# Designing an antibody against a Prochlorococcus thioredoxin family protein

An arginine on a helix sits at the centre of this site, where both antibody chains meet it. The target is a thioredoxin family protein from Prochlorococcus, and the binder is an antibody Fv. All structures and binding effects here come from computational prediction, not laboratory measurement.

Target sequence: MNSEVLILYSRKGCCLCQTLEKKLSRICLDNLNPSIELTIVDIDSKTVSLDIQMKYTNEVPVIVLDSTRLLKKIELPRVSPRLKEDMLLSWIQKNLNILYKKV

Starting binder: VH: EVKLVESEGGLVQPGSSMKFSCTASGFTFSHRWMAWVRQVPGKGLEWVANIYPSGSLIDYLDSLKSRFIISRDNAKNILYLQMSSLKSEDTATYYCARSKQFRGLGYWGQGTTLTVSS VL: DIVMTQSQKFMSTSVGDRVSVTCKASQNIDDDLAWYQQKPGQSPKALIYSASRRYSGVPDRFTGSGSGTDFTLTINNVQSEDLAYFCQQLSSDSYTFGGGTKLEIK

The predicted pose of the binder on its target:
Amino acid sequence: MNSEVLILYSRKGCCLCQTLEKKLSRICLDNLNPSIELTIVDIDSKTVSLDIQMKYTNEVPVIVLDSTRLLKKIELPRVSPRLKEDMLLSWIQKNLNILYKKV
Amino acid sequence: EVKLVESEGGLVQPGSSMKFSCTASGFTFSHRWMAWVRQVPGKGLEWVANIYPSGSLIDYLDSLKSRFIISRDNAKNILYLQMSSLKSEDTATYYCARSKQFRGLGYWGQGTTLTVSS
Amino acid sequence: DIVMTQSQKFMSTSVGDRVSVTCKASQNIDDDLAWYQQKPGQSPKALIYSASRRYSGVPDRFTGSGSGTDFTLTINNVQSEDLAYFCQQLSSDSYTFGGGTKLEIK
Repeated sequence: MNSEVLILYSRKGCCLCQTLEKKLSRICLDNLNPSIELTIVDIDSKTVSLDIQMKYTNEVPVIVLDSTRLLKKIELPRVSPRLKEDMLLSWIQKNLNILYKKV
Repeated sequence: EVKLVESEGGLVQPGSSMKFSCTASGFTFSHRWMAWVRQVPGKGLEWVANIYPSGSLIDYLDSLKSRFIISRDNAKNILYLQMSSLKSEDTATYYCARSKQFRGLGYWGQGTTLTVSS
Repeated sequence: DIVMTQSQKFMSTSVGDRVSVTCKASQNIDDDLAWYQQKPGQSPKALIYSASRRYSGVPDRFTGSGSGTDFTLTINNVQSEDLAYFCQQLSSDSYTFGGGTKLEIK
């Protein structure tokens, strides 16, 4: 499968997190360049490192690109959960273009 | 190859419960939202429910939400539909489905038949 | 839930004909509509997304049109395996289907 992953750090009961989960799961991330897989991570899960929990616990929702091609995890700018799905897809592509820039 | 395989159907009495499973392969199950859709013999398709990657976010057809429970096991790649207080109108073929581009349901199981009859 | 109405439940037609299948939404759904085909004994197949865009591998004899509340799937050169067509709204959180239109091929 795709090794480029978009992580949504989320929390149970977070309305803004739920809105983003629905929108991100509905848009066609396969059409992005590079193509991206989506993972939802509960910030309060035992599998999340203490550093990440302390960094994001009051910041969710947070979108992070976990890239094996760039060998790093990159936090994306905050995005309005009210952004329509087509605009959200475009916004993600713009951020990817910046991060994977070859020029 | 994306593959969706529903569990065996059955004949049950009104008021009974039934649980279907759908085993997924050929994609990263935990990253995708999934759906159940049913079809009464000789009639149309009826969307039943969506479940999102986390498993905690769910949408139901309003008329079914009191009796039907969708769930998923992301570790085992299984989608479930628990149906209770079954009625004769619940007689249908039930399909497990996954989205394709722009939210259309592009991947479907072969379907599994529930018959509710006295 | 948004109600999707396909007013023609059955349509008589012949191989080679051009037919139009209609679908009406109970409220504005912009272009958030998909069309599906179902052949006898098979699972549904997605044809159209975003009201007018064909999925890869779908022949150009299938054309989707409309926006808002009124939508049409036009099928040119009807074939003997063309049996049932369903619309589905994708605008709300409830992804409801129309009741379907079955072609009766003569």

The arginine is target R26, which shares its helix with Q18, E21, K22 and S25. A neighbouring strand supplies E37, L38 and I40. Numbering is sequential along each chain rather than by an antibody scheme. Each variant is built on, and compared with, the best design so far, called the baseline.

## Light-chain S92I

Light-chain S92, in CDR-L3, has no steady target contact. S92I brings a large loss in predicted affinity. The variant has no reliable pose, and contacts do not explain why; a branched side chain may disturb the loop.

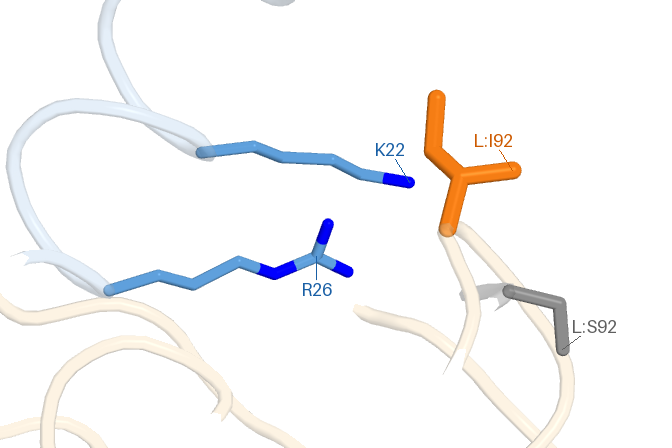
Light-chain S92I (old side chain gray, new orange) is overlaid on the baseline pose near target K22 and R26 (blue). The close-ups each come from a single predicted structure, whose polar contacts are dashed; the discussion ignores those that don't recur across predictions.

## Heavy-chain R32A + S54A

Heavy-chain R32 forms a salt bridge with target D30, while S54 hydrogen-bonds to target E21 and rests against I40. For binding, the pair is predicted to be strongly detrimental. No dependable pose emerges. Alanine supplies neither charge nor hydroxyl, and either absence could be responsible.

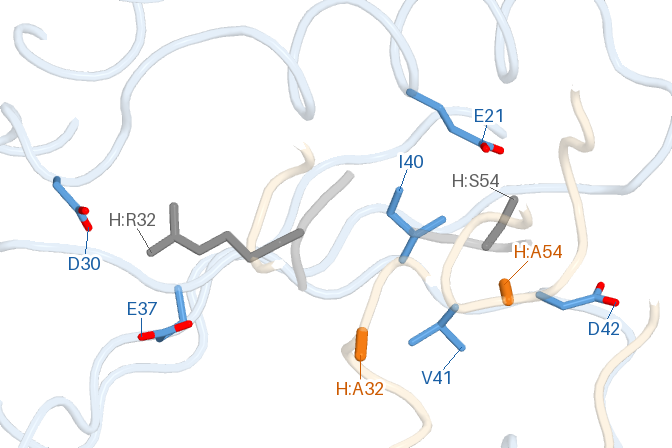
Heavy-chain R32A + S54A is shown with target E21, D30 and I40.

## Heavy-chain S54N

Heavy-chain S54, in CDR-H2, holds target E21 through both backbone and side chain. The binder bearing S54N is expected to stick far worse than the baseline. Its placement is uncertain. Asparagine also donates hydrogen bonds, so serine's compact geometry probably matters.

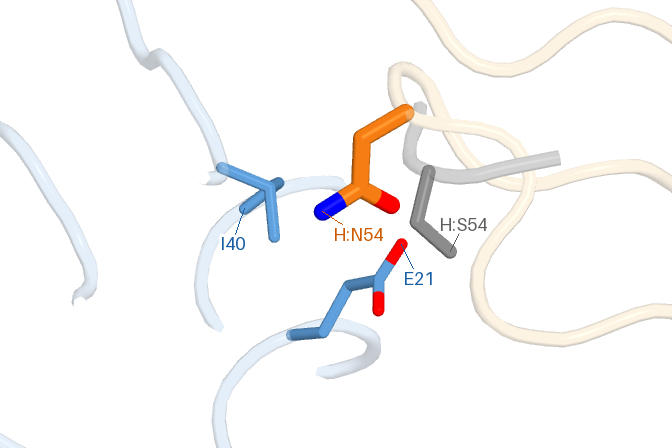
Heavy-chain S54N is overlaid on the baseline pose beside target E21 and I40.

## Heavy-chain F27Q + Y52N + Q101M

Heavy-chain F27 has no steady target contact, and Q101 lies against target C28. Y52 packs against target E21, K22 and R26, hydrogen-bonding to the last. Given these substitutions, the binder is predicted to bind much worse. The pose is unresolved. Removing the tyrosine ring is a plausible cause, but it is not isolated.

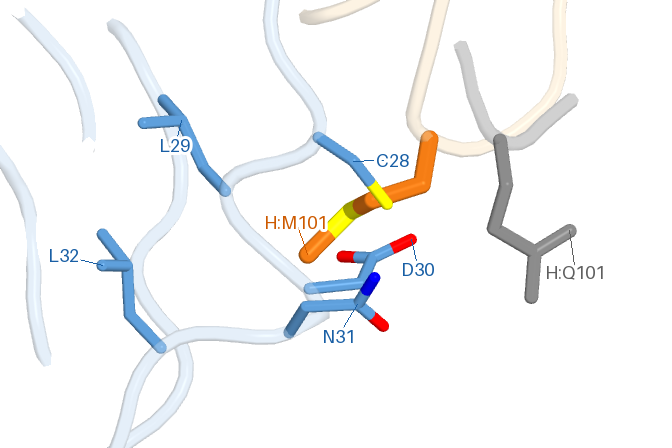
Heavy-chain Q101M is overlaid on the baseline pose near target C28 and D30.

## Light-chain D93S

Light-chain D93 forms salt bridges with target K22 and R26. The D93S variant loses much of its predicted affinity. It finds no convincing pose, suggesting that this positive patch needs a negative partner.

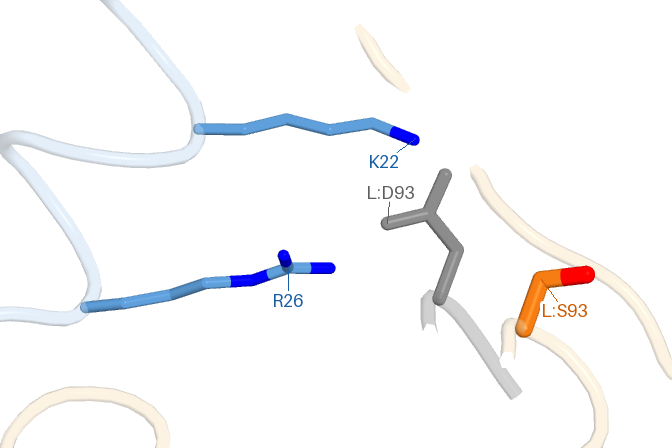
Light-chain D93S is overlaid on the baseline pose with target K22 and R26.

## Heavy-chain H31N + I58T + light-chain Y95E

Heavy-chain H31 hydrogen-bonds to target E37, T39 and the L38 backbone, while I58 has no steady contact. Light-chain Y95 hydrogen-bonds to target R26. The variant shows a gain in predicted affinity and becomes the baseline.

Heavy-chain N31 rests on target L38, T58 stays clear, and T28 gains a hydrogen bond to target E37. Light-chain E95 only grazes target R26, which is now close to the like charge of heavy-chain R103. These contacts do not readily explain the gain, and no single substitution can be credited.

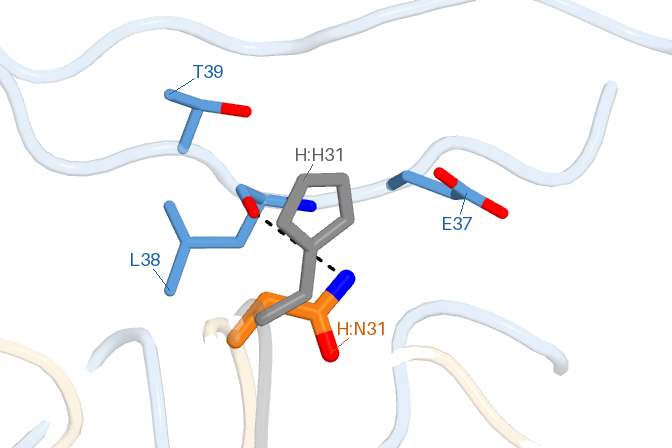
Heavy-chain H31N is shown against target E37, L38 and T39.

## Heavy-chain G55A + Q101N

Heavy-chain G55, in CDR-H2, makes no steady target contact; Q101, in CDR-H3, leans on target C28. For predicted binding, the pair is beneficial, and both are carried forward.

A55 stays clear of the target, and N101 merely brushes C28. Heavy-chain P53 gains packing on target I40, while Y52 loses it on target E21. Alanine restricts a backbone more than glycine does, so it may steady the loop.

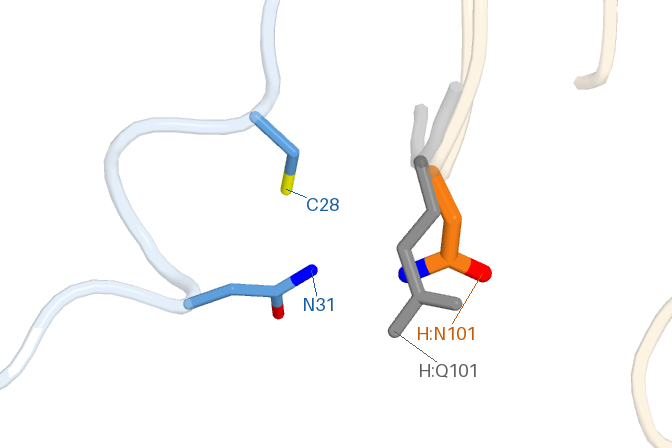
Heavy-chain Q101N is shown near target C28 and N31.

## Heavy-chain Y52L

Heavy-chain Y52 now packs on target K22 and R26 and hydrogen-bonds to R26. The binder bearing Y52L sticks far worse than the baseline in the prediction.

L52 lies against target Q18, E21 and K22, the very contacts that heavy-chain L57 loses. New contacts from heavy-chain F102 to target R26, E85 and D86 do not compensate. A broad, flat ring probably fits these long side chains better than leucine does.

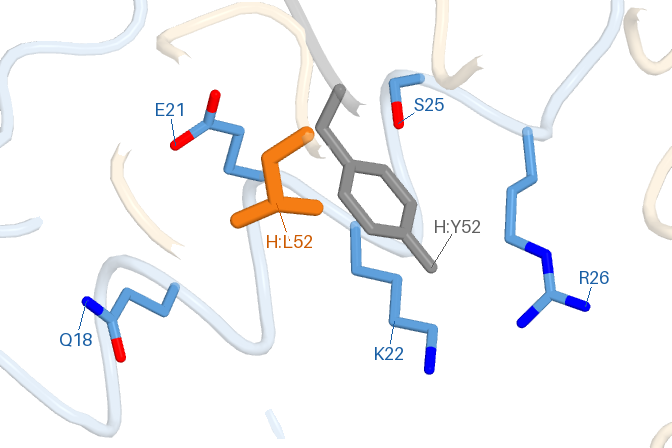
Heavy-chain Y52L is shown with target Q18, E21, K22 and R26.

## Heavy-chain D59L + R103K

Heavy-chain D59 forms a salt bridge with target K22. R103 forms one with target E85 and packs on R26. With both substitutions, the binder is expected to bind much worse. No trustworthy pose results. Leucine removes a charge and lysine has a shorter reach than arginine, so either could be at fault.

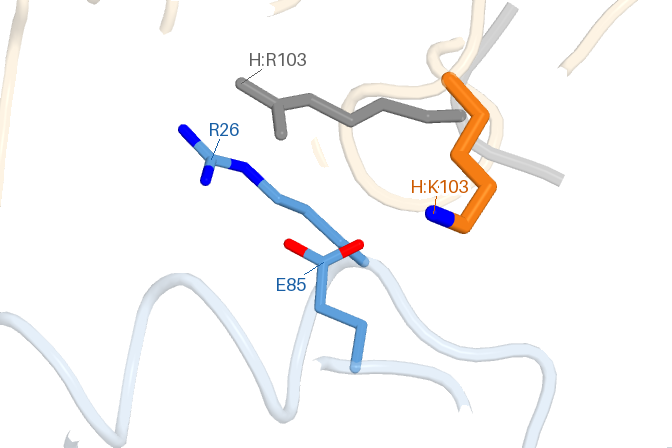
Heavy-chain R103K is overlaid on the baseline pose with target R26 and E85.

## Heavy-chain A55G

Heavy-chain A55 has no steady target contact, and this substitution restores the starting glycine. The A55G variant loses predicted affinity by a large margin.

Heavy-chain P53 loses packing on target I40, and light-chain D93 on target K22. Heavy-chain W33 gains a hydrogen bond to the target S25 backbone, and light-chain E95 a salt bridge with target R26, to no avail. This isolates a benefit of alanine, probably through loop shape.

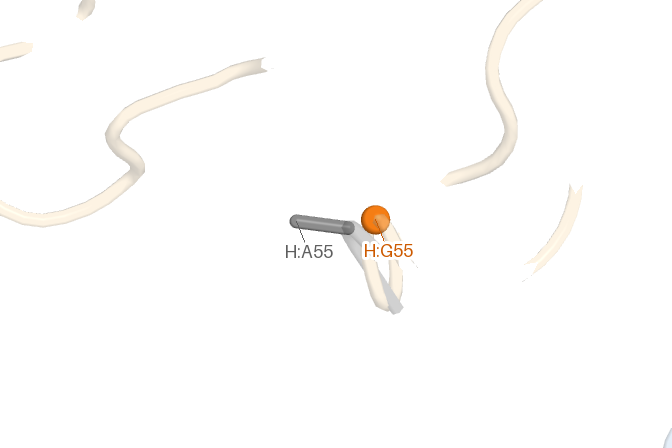
Heavy-chain A55G is shown with no target residue close enough to draw.

## Light-chain D30T + D93L

Light-chain D30, in CDR-L1, forms a salt bridge with target K84, and D93 pairs with target K22 and R26. The result is a large loss in predicted affinity. The pose is uncertain. Two negative charges go together, though D93S suggests that losing the one at 93 could suffice.

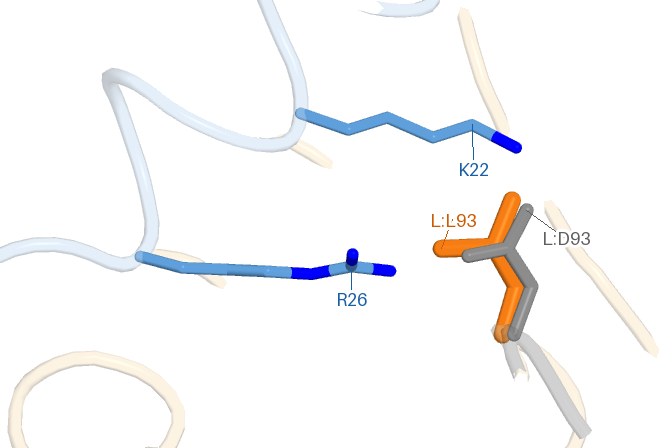
Light-chain D93L is overlaid on the baseline pose near target K22 and R26.

## Heavy-chain Y52G + light-chain D93H

Heavy-chain Y52 and light-chain D93 both engage target K22 and R26. For binding, this combination is computed to be strongly detrimental. The binder adopts a different pose, with G52 out of steady contact and H93 against target R82. Losing both ring and charge probably releases the helix.

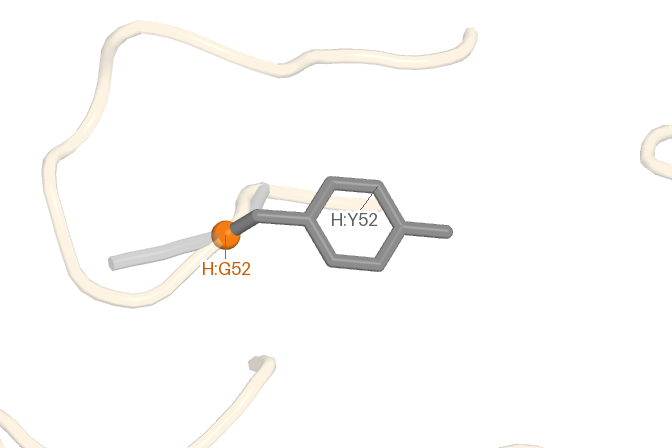
Heavy-chain Y52G is shown with the earlier binder overlaid on the new pose and no target residue within drawing range.

## Heavy-chain W33P + P53N

Heavy-chain W33 covers target S25 and R26, and P53 packs on target S25 and I40. The binder bearing both substitutions is predicted to stick worse than the baseline.

P33 keeps only target S25, N53 keeps only I40, and heavy-chain N31 loses target L38. Thinner packing may explain the loss, though the two effects cannot be separated.

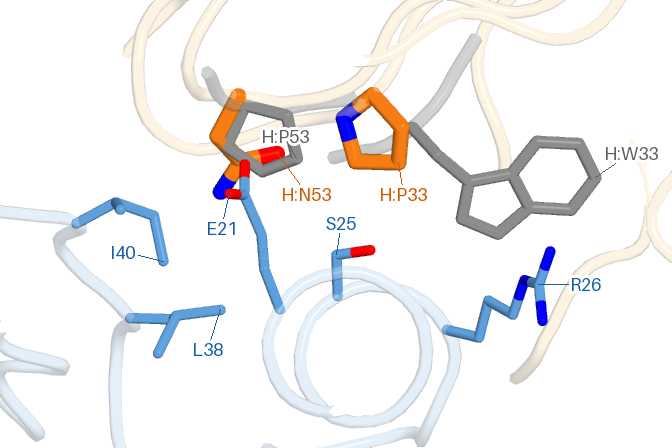
Heavy-chain W33P + P53N is shown with target S25, R26, L38 and I40.

## Heavy-chain R103L

Heavy-chain R103, in CDR-H3, pairs with target E85 while lying against the like-charged R26. Given R103L, the binder is expected to bind far worse.

L103 still packs on target R26, and light-chain E95 gains a salt bridge to it, but the link to target E85 is gone. Arginine's link there apparently outweighs any repulsion.

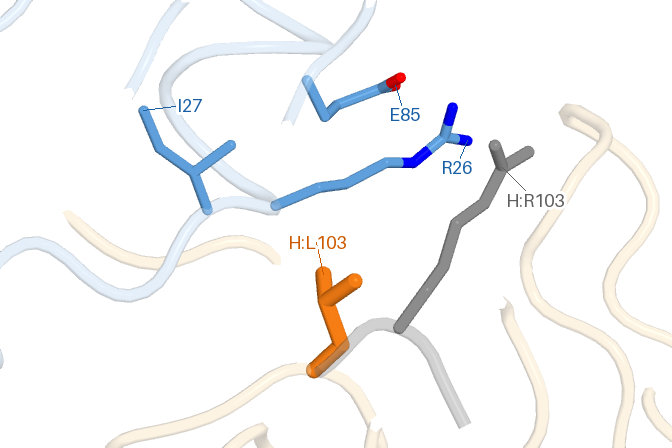
Heavy-chain R103L is shown with target R26, I27 and E85.

## Heavy-chain N31G + P53V

In this baseline, heavy-chain N31 hydrogen-bonds to target E37 and packs on L38; P53 touches target S25 and I40. The N31G + P53V variant loses predicted affinity.

G31 hardly reaches target L38, and V53 trades S25 for L38. Heavy-chain W33 gains a hydrogen bond to the target S25 backbone, and F102 meets target L89. A looser hold on the strand or a less rigid CDR-H2 could outweigh these additions.

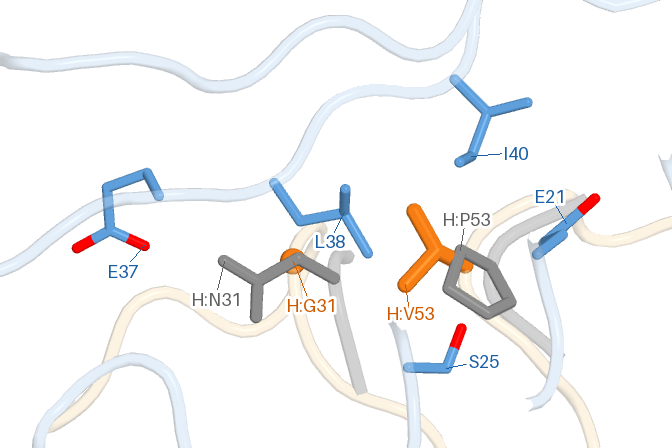
Heavy-chain N31G + P53V is shown with target S25, E37, L38 and I40.

## Heavy-chain S54D + L105M + light-chain E95F

Heavy-chain S54 hydrogen-bonds to target E21, L105 has no steady contact, and light-chain E95 skims target R26. Predicted affinity falls sharply. No reliable pose is found. Aspartate would face a like charge at target E21, and serine's other replacements also fared poorly, but the companion substitutions may contribute.

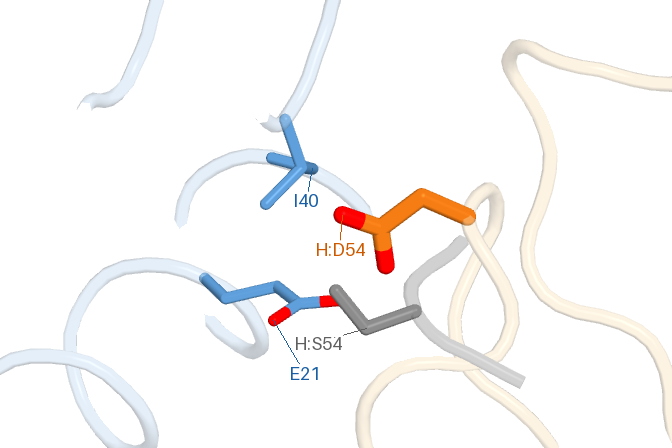
Heavy-chain S54D is overlaid on the baseline pose beside target E21 and I40.

## Heavy-chain K100G

Heavy-chain K100, in CDR-H3, makes only glancing contact with target C28. For binding, K100G is predicted to be beneficial, and it joins the baseline.

G100 has no steady contact itself. Heavy-chain R32 gains packing on target C28 and Y52 on target E21, while N31 exchanges its hydrogen bond to target E37 for one to the I36 backbone. The heavy-chain Y52 hydrogen bond to target R26 disappears, as does the light-chain D30 salt bridge with target K84. Removing the long lysine may let the loops settle more favorably.

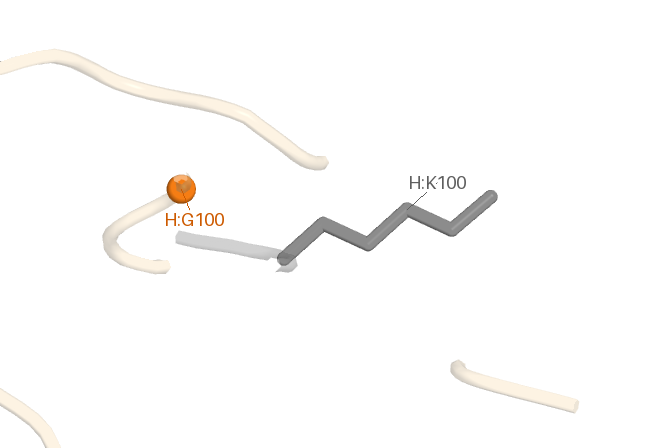
Heavy-chain K100G is shown with no target residue near enough to draw.

## Heavy-chain P53R + L57V

Heavy-chain P53 now packs on target E21, S25 and L38, and L57 on target Q18, E21 and K22. The binder bearing P53R + L57V is modelled as sticking far worse than the baseline.

R53 packs on target L38 and hydrogen-bonds to its backbone but leaves the helix, and V57 loses target Q18. Heavy-chain N31 gives up its bonds to the target backbone for one to E37, and R32 leaves target C28. Arginine may be too bulky here, or valine too short.

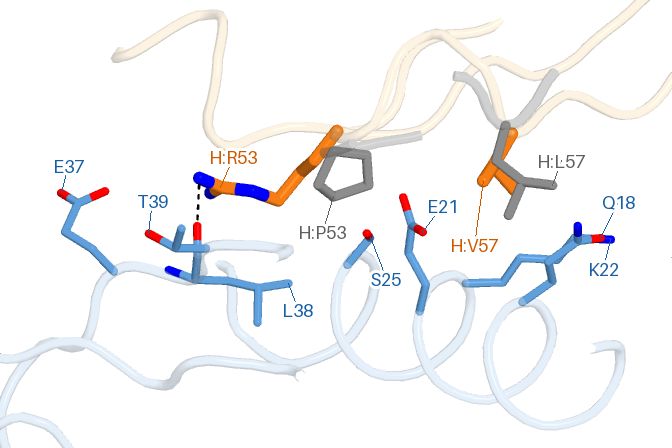
Heavy-chain P53R + L57V is shown with target Q18, E21, K22, S25 and L38.

## The resulting design

The best design carries heavy-chain H31N + G55A + I58T + K100G + Q101N and light-chain Y95E. It has a confidently modelled interface and is predicted to bind far better than the starting binder.

Final binder: VH: EVKLVESEGGLVQPGSSMKFSCTASGFTFSNRWMAWVRQVPGKGLEWVANIYPSASLTDYLDSLKSRFIISRDNAKNILYLQMSSLKSEDTATYYCARSGNFRGLGYWGQGTTLTVSS VL: DIVMTQSQKFMSTSVGDRVSVTCKASQNIDDDLAWYQQKPGQSPKALIYSASRRYSGVPDRFTGSGSGTDFTLTINNVQSEDLAYFCQQLSSDSETFGGGTKLEIK

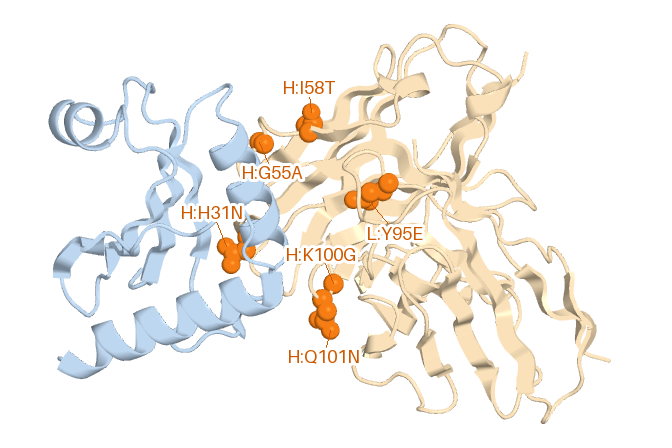
The final complex shows the target in pale blue, the binder in pale orange and the substituted side chains as orange spheres.

## What this target wants

The predictions favor charge matching: aspartate at light-chain 93 facing target K22, and arginine at heavy-chain 103 facing target E85. Heavy-chain D59 and R32 pair with target K22 and D30, though neither was varied alone.

Along the helix, they favor tyrosine at heavy-chain 52, apparently for its ring, and a small serine at 54 for target E21. Heavy-chain W33, P53 and L57 add packing, N31 hydrogen-bonds to the target backbone, and F102 meets target I27, E85 and D86; their individual contributions remain untested. Away from direct contact, the predictions favor alanine at heavy-chain 55 and glycine at 100.

They argue against neutralizing light-chain 93 or heavy-chain 103, enlarging heavy-chain 54, removing the ring at heavy-chain 52, or placing isoleucine at light-chain 92. A new salt bridge or hydrogen bond is not enough on its own, since several variants gain one and still lose predicted affinity.